# Substitutions in a minibinder against dihydrofolate reductase

A phenylalanine flanked by two prolines marks this site on a gammaproteobacterial dihydrofolate reductase. It lies in a loop, with further loops and two helices nearby. The binder is a helical protein of 70 residues. All structures and changes in binding here are predictions, not measurements.

Target sequence: MISLIAAVTINDIIGRQSTIPWFLPADLDWFQKNTLNKPIIMGRCTWDSLPFPLSGRVNIILSRFPRISTAMVRWVTNIEDVFSAAGEVPELMVIGGGEVYQQFISSAQRLYLTHINKIVIGDTHFPHYERTQWKEIFSQYYERNAHNKYDLFFEILERSTIPEKVFSAEKTTSSVKN

Starting binder: FEELFEKLEKIENMDEMMEFFDELFELIANGLYAEDDEDAWTDEDWEELESLFESAYYRFQIIKREEEAQ

Predicted complex (target, then binder):
């Protein structure tokens, strides 16, 4: 199963050049608990800008210009090799950046999203996706406070099957969903 | 936290940096899930943790840059 995990602002910004990350402990904890013990897929720019090391997880970097791989840090040039490097695992976590999200989103079964209640000027956006193709299976609101300075909305979206024809049976009743 | 700031200053390689961040993530979880009694973190506790995280971020960037420079 392929999953994307991202923190996005009100205006869908997911990254900026070379800045210290905001200290949002609730989001840091969310990221850690949802990626731990899972292979992590990222682009070169995301690797270079990581704010902390991703220990205990195979780090797979998808880049046209690979470096020398190690046991825990694997450089690959194509998506097929991502799956070879990850091995047989139940879930692969794509952590960015925008180009890598774009490459994987059509194959993803889950989106782990943190919506940060802030508007940020930035150059990288989370890819557009059709909300009707996704079902929210988890959501949690975290109200801002003295130590977590922005409201956060956590959700997990799972790729849904398109609902059966809404025009079946009367109870499934004319025109509407069951 | 003073003990962790001193430990951070002595970190010399990525393995030590990884262990340090593992501890930081444990501290974050402890603060977030502390019960409503006297174990609850104060604003000052969180401010110290934020400062520690920021210092660890800069140390990590130094170590990362050193590894890339070889």
């Amino acid at each position: 199963m392929i999953s994307l995990i991202a923190a996005v602002t009100i205006n869908d910004i997911i990254g900026r050049q070379s800045t210290i990350p905001w200290f949002l402990p609730a989001d840091l904890d969310w990221f850690q608990k949802n990626t731990l013990n899972k292979p992590i897929i990222m682009g070169r720019c995301t690797w270079d800008s990581l704010p902390f090391p991703l220990s205990g997880r195979v780090n797979i970097i998808l880049s046209r210009f690979p470096r020398i791989s190690t046991a825990m840090v694997r450089w690959v040039t194509n998506i097929e090799d991502v799956f070879s490097a990850a091995g047989e695992v139940p879930e692969l976590m794509v952590i960015g950046g925008g180009e890598v999200y774009q490459q994987f989103i059509s194959s993803a079964q889950r989106l782990y999203l943190t919506h940060i209640n802030k508007i940020v000027i930035g150059d990288t956006h989370f890819p557009h996706y059709e909300r009707t193709q996704w079902k929210e299976i988890f959501s949690q609101y975290y109200e801002r406070n003295a130590h977590n300075k922005y409201d956060l909305f956590f959700e997990i979206l799972e790729r849904s099957t398109i609902p059966e024809k809404v025009f079946s049976a009367e109870k499934t009743t004319s025109s509407v969903k069951n | 936290f003073e003990e962790l700031f001193e430990k951070l200053e002595k970190i010399e390689n990525m393995d030590e940096m990884m262990e340090f961040f593992d501890e930081l993530f444990e501290l974050i979880a402890n603060g977030l899930y502390a019960e409503d009694d006297e174990d609850a973190w104060t604003d000052e506790d969180w401010e110290e943790l934020e400062s520690l995280f920021e210092s660890a971020y800069y140390r990590f960037q130094i170590i990362k840059r050193e590894e890339e420079a070889q």

The binder's second and third helices face the target. Each trial alters the running best, initially the starting binder, and is compared with it.

1. Would the L32A variant be predicted to bind better or worse than the running best? Far worse. Binder L32, in the second helix, rests against target P25, A26, D29 and Y142, whereas alanine makes no lasting contact. A new hydrogen bond from binder W46 to target H147 does not compensate, which suggests that this patch needs the leucine's nonpolar bulk. L32 stays.

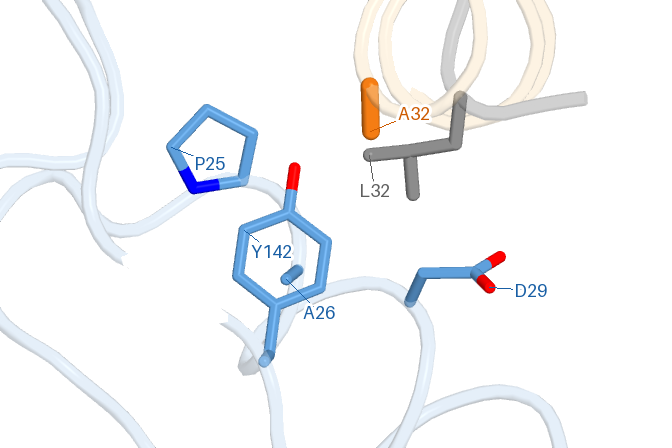
L32A beside target P25, A26, D29 and Y142, with the old side chain gray, the new one orange and target residues blue. The close-ups each come from a single predicted structure, whose polar contacts are dashed; the description keeps to bonds found in a majority of the models.

2. Briefly: F60D and predicted binding? The substitution impairs it. Binder F60, in the third helix, spreads across target L50, P51, F52 and P53, while aspartate reaches only P51. Binder Q61 and K64 also lose their hydrogen bonds to the target backbone. A small charged group is probably a poor cover for this nonpolar loop, and F60 is retained.

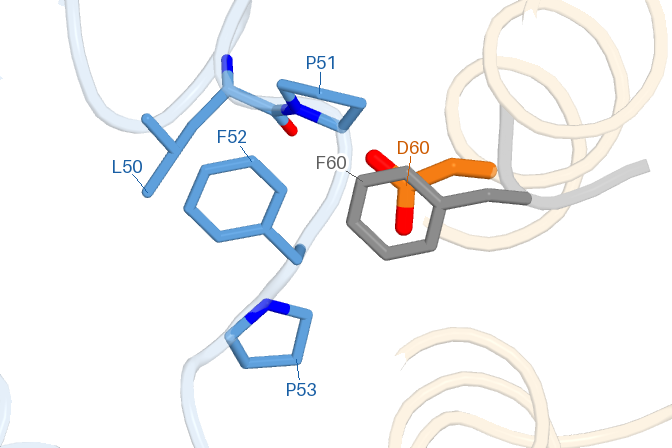
F60D with target L50, P51, F52 and P53.

3. Does Y57F weaken the modelled interaction? No, it is essentially unaffected. Binder Y57, in the third helix, lies against target P21 and P51 and hydrogen-bonds to the backbone of T19. Phenylalanine keeps the packing but lacks the hydroxyl, so that bond seems to contribute little. The running best is unchanged.

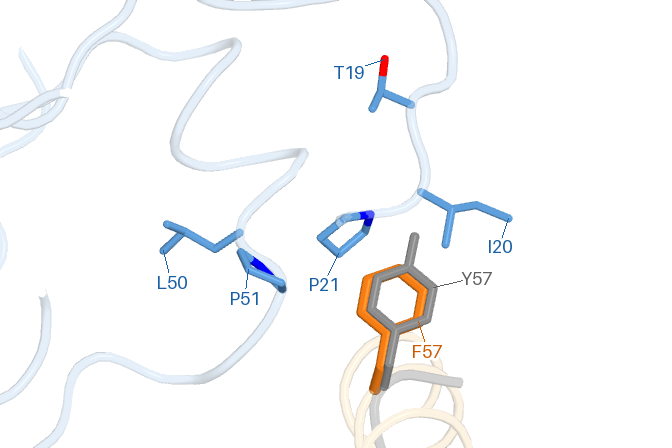
Y57F among target T19, I20, P21, L50 and P51.

4. A quick check on I28L, A29S and Y57S together: predicted gain, loss or wash? Gain. In the binder's second helix, leucine at 28 keeps the isoleucine's contacts with target P25 and L28 and adds F23, while position 29 gives up a marginal contact with target D29. Binder S57 trades target T19 and P21 for W22, still touches P51 and now hydrogen-bonds to its backbone. Binder F53 also gains target W22, although binder F25 and F53 leave target L28, and binder L32 leaves Y142. A closer fit around the target's W22 and F23 may explain the gain, but no single substitution can be credited. All three are carried forward.

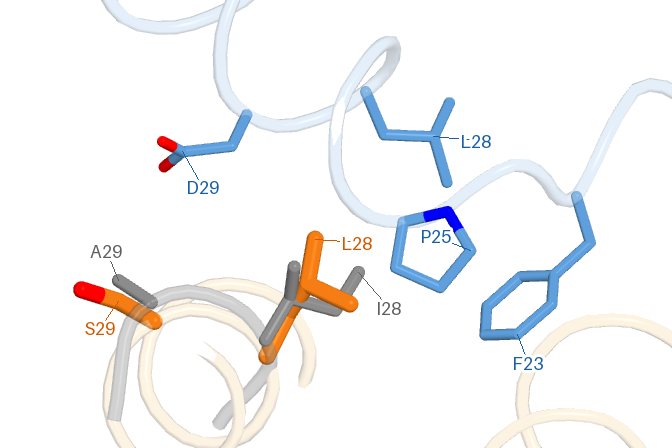
I28L and A29S near target F23, P25, L28 and D29.

5. Following W46V, how does the binder compare with the running best? It is predicted to bind worse. Binder W46, in the third helix, spans target P25 and H147, but valine touches only H147. Binder W41 joins in against that histidine, apparently without making up for the lost reach to the proline. W46 stays.

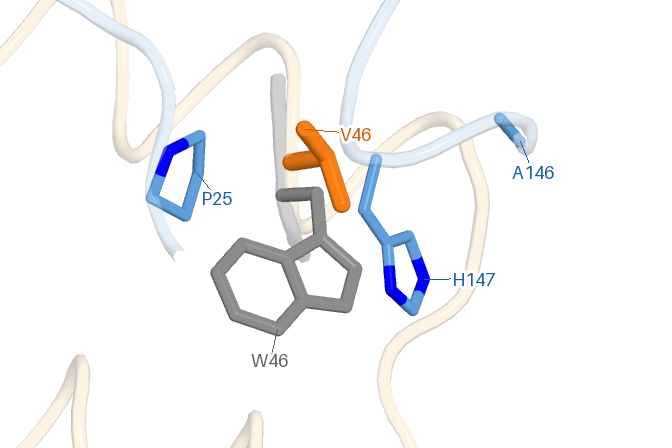
W46V with target P25, A146 and H147.

6. Does E6R tend to improve or spoil computed binding? It seems to do neither. Position 6 is in the binder's first helix, where neither glutamate nor arginine holds a contact with the target. The charge reversal is probably too remote to matter, and it is not adopted.

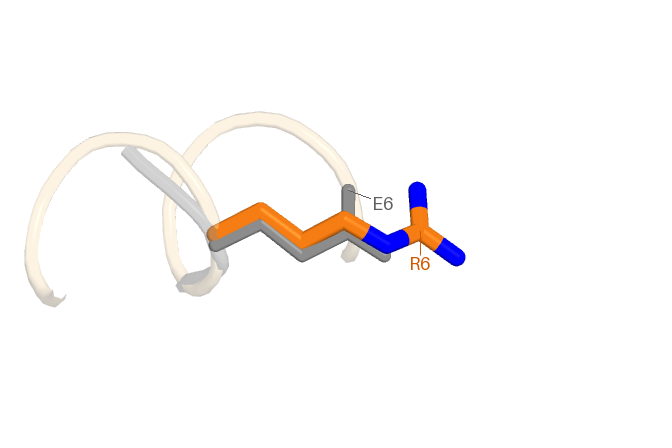
E6R, with no target residue near enough to be drawn.

7. Would a variant with F21W, W46V and Q61H be expected to bind better or worse? Far worse. Tryptophan at binder position 21, in the second helix, keeps target F52 and P53 and adds W22. H61 hydrogen-bonds to the backbone of target L50, which Q61 only grazed. However, V46 again misses target P25, and binder L28 loses target F23. W46V is unfavorable alone, but the larger drop suggests a further cost, perhaps crowding by the new tryptophan. The set is discarded.

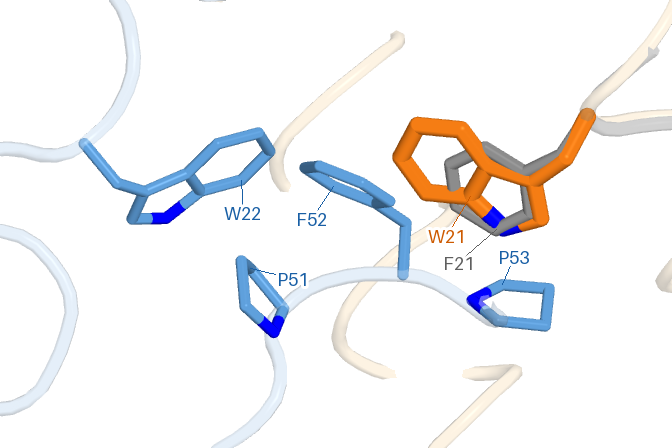
F21W against target W22, P51, F52 and P53.

8. In short, what do W46H, F60L and Q61S do to predicted binding? They impair it severely. Binder H46 keeps target H147 but not P25, L60 keeps target F52 and P53 but not L50 or P51, and S61 makes no lasting contact. Binder E68 also loses a hydrogen bond to target W47. Shrinking two aromatic side chains plausibly leaves both patches underfilled, though the individual costs cannot be separated. None is kept.

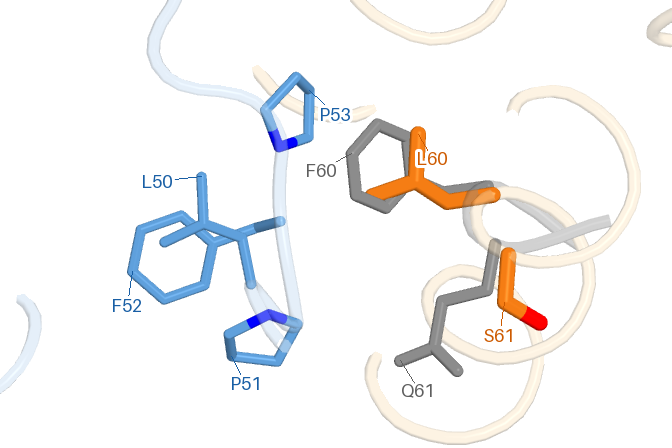
F60L and Q61S beside target L50, P51, F52 and P53.

9. Do F60V, Q61V and K64E weaken the modelled interaction? Yes, greatly. Binder V60 touches only target P53, and V61 has no stable partner. Binder K64, late in the third helix, lies against target W47 and hydrogen-bonds to its backbone, while glutamate does neither. The binder shifts on the target, with its L28 leaving target F23 and its Y33 losing contacts too. Loosening this end of the helix may unsettle the whole interface. The running best stands.

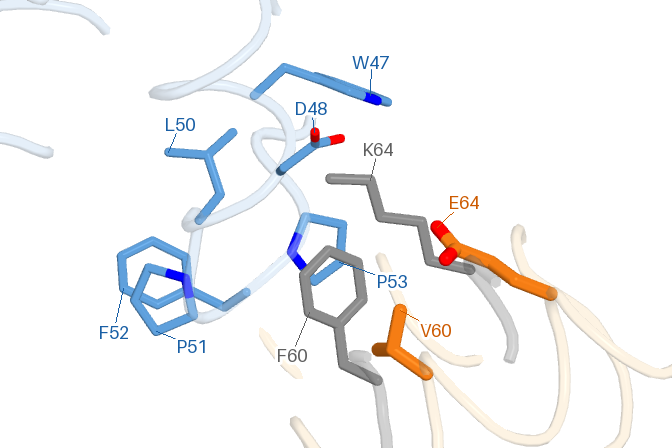
F60V and K64E with target W47, D48 and L50 through P53.

10. Is K64D alone a predicted gain, loss or wash? Loss. Aspartate gives up the lysine's packing and backbone hydrogen bond at target W47, and binder E68 loses its bond to W47 as well. The likely reason is that aspartate is short, cannot donate a hydrogen bond to a carbonyl, and brings negative charge near target D48. K64 remains.

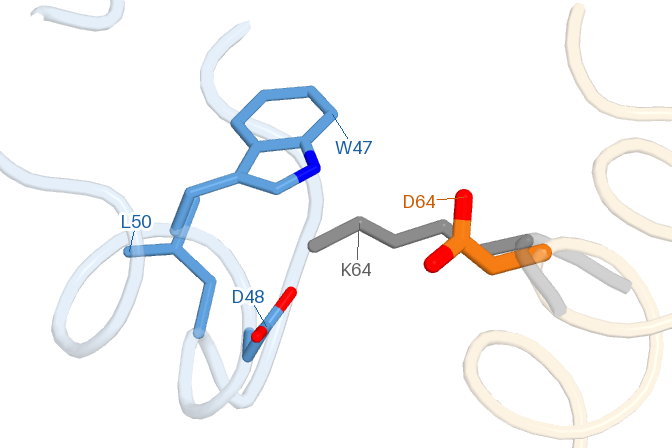
K64D near target W47, D48 and L50.

11. Following F21T, L28Y and F60V, how does the binder compare? It is predicted to bind far worse. No reliable bound arrangement emerges, so the new contacts cannot be described. Binder F21 and F60 normally share target F52 and P53, and shrinking both may remove too much packing. Tyrosine might also fit poorly where binder L28 meets target F23, P25 and L28. The variant is set aside.

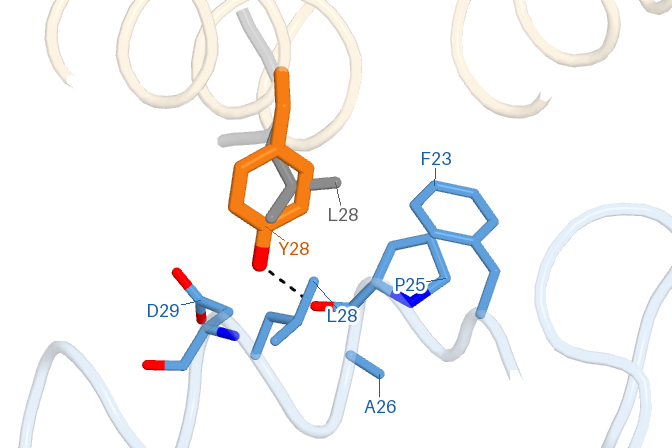
L28Y with target F23, P25, A26, L28 and D29.

12. Do W46F, F60L and K64E tend to improve or spoil computed binding? They spoil it badly. Binder F46 preserves the contacts with target P25 and H147, but L60 lets go of target L50 and P51, and E64 of W47. Binder L28 and Y33 lose contacts too, while binder D43 gains target A146. The pattern points toward positions 60 and 64, without proving W46F harmless. All three are dropped.

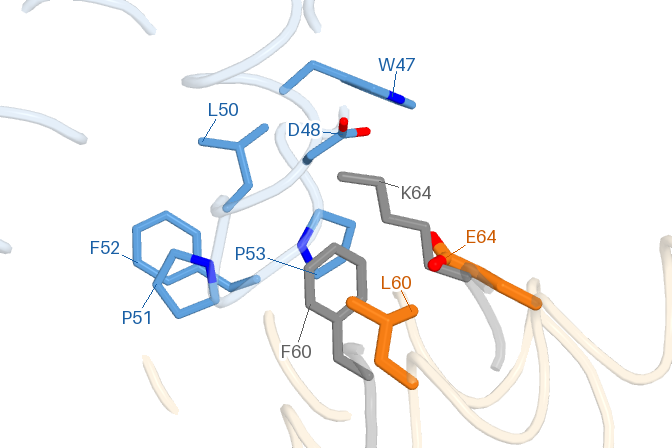
F60L and K64E alongside target W47, D48 and L50 through P53.

13. Would F21L, L28A and D43P together be predicted to bind better or worse? Far worse. The binder's placement is too uncertain for contacts to explain the result. Smaller side chains at binder positions 21 and 28 could weaken packing around target F52 and F23. Proline replaces an aspartate that only brushes target A146, but it could disturb the third helix. Nothing is carried forward.

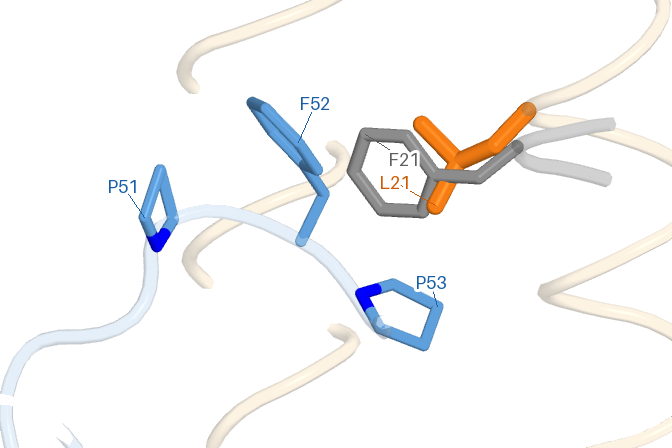
F21L near target P51, F52 and P53.

14. Briefly: Y33H and predicted binding? The substitution improves it. Binder Y33, in the second helix, hydrogen-bonds to target D29 and K33 and leans on D29, whereas histidine has no lasting target contact. The gains appear elsewhere: binder F25 regains target L28, binder L32 regains target Y142, and binder E35 hydrogen-bonds to Y142. Removing the tyrosine may let the helix settle more favorably. This variant becomes the running best.

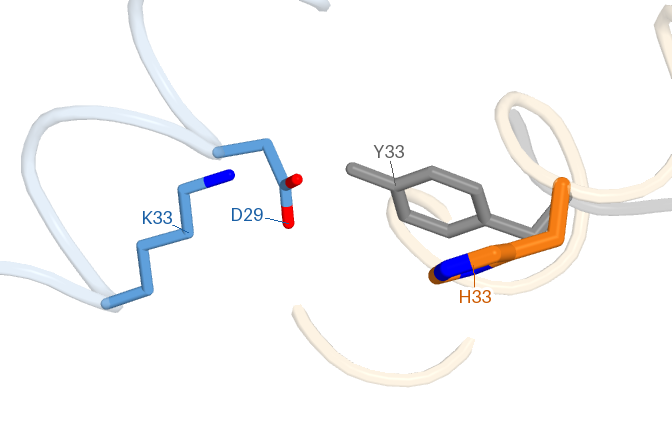
Y33H with target D29 and K33.

15. Does K64R weaken the modelled interaction? No, it is about the same. Arginine at binder position 64 keeps the lysine's packing and backbone hydrogen bond at target W47 and extends both to D48. Either long, positive side chain appears adequate, and the added contacts bring no clear benefit. K64 stays.

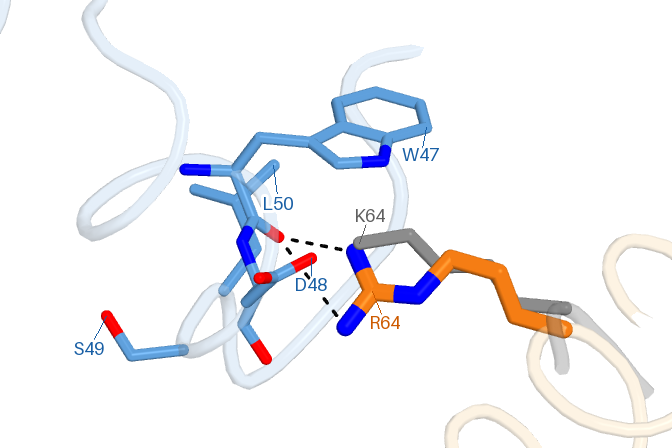
K64R beside target W47, D48, S49 and L50.

The best design overall comes from trial 14. It carries I28L, A29S, Y33H and Y57S and is predicted to bind far better than the starting binder, with a confidently modelled interface.

Final binder: FEELFEKLEKIENMDEMMEFFDELFELLSNGLHAEDDEDAWTDEDWEELESLFESASYRFQIIKREEEAQ

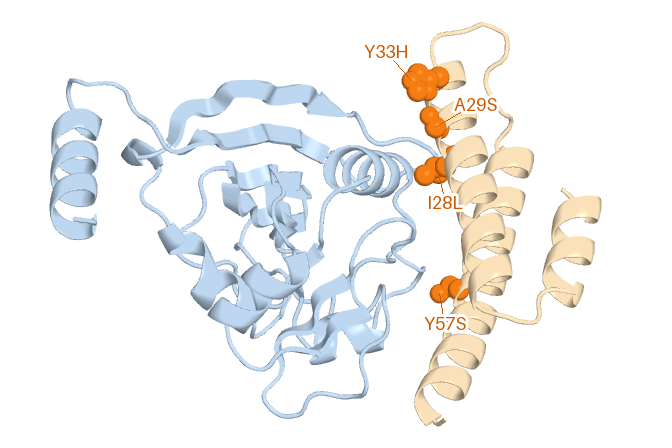
The whole final complex, with the target pale blue, the binder pale orange and side chains that differ from the start as orange spheres.

Against this target, the predictions favor broad nonpolar packing. Single substitutions support three binder anchors: leucine at 32 against target P25, A26, D29 and Y142, a large aromatic at 46 spanning target P25 and H147, and phenylalanine at 60 across target L50 to P53. Binder position 64 favors lysine or arginine, which can reach the backbone of target W47.

Binder F21 on target F52 and P53, L28 on target F23 and P25, and S57 by target W22 and P51 also belong to the favored design, though their evidence comes from combined substitutions. At binder position 33, histidine is preferred to tyrosine despite having fewer contacts. The predictions argue against shrinking the anchors, placing an acidic side chain at 60 or 64, and assuming that an extra hydrogen bond means tighter binding.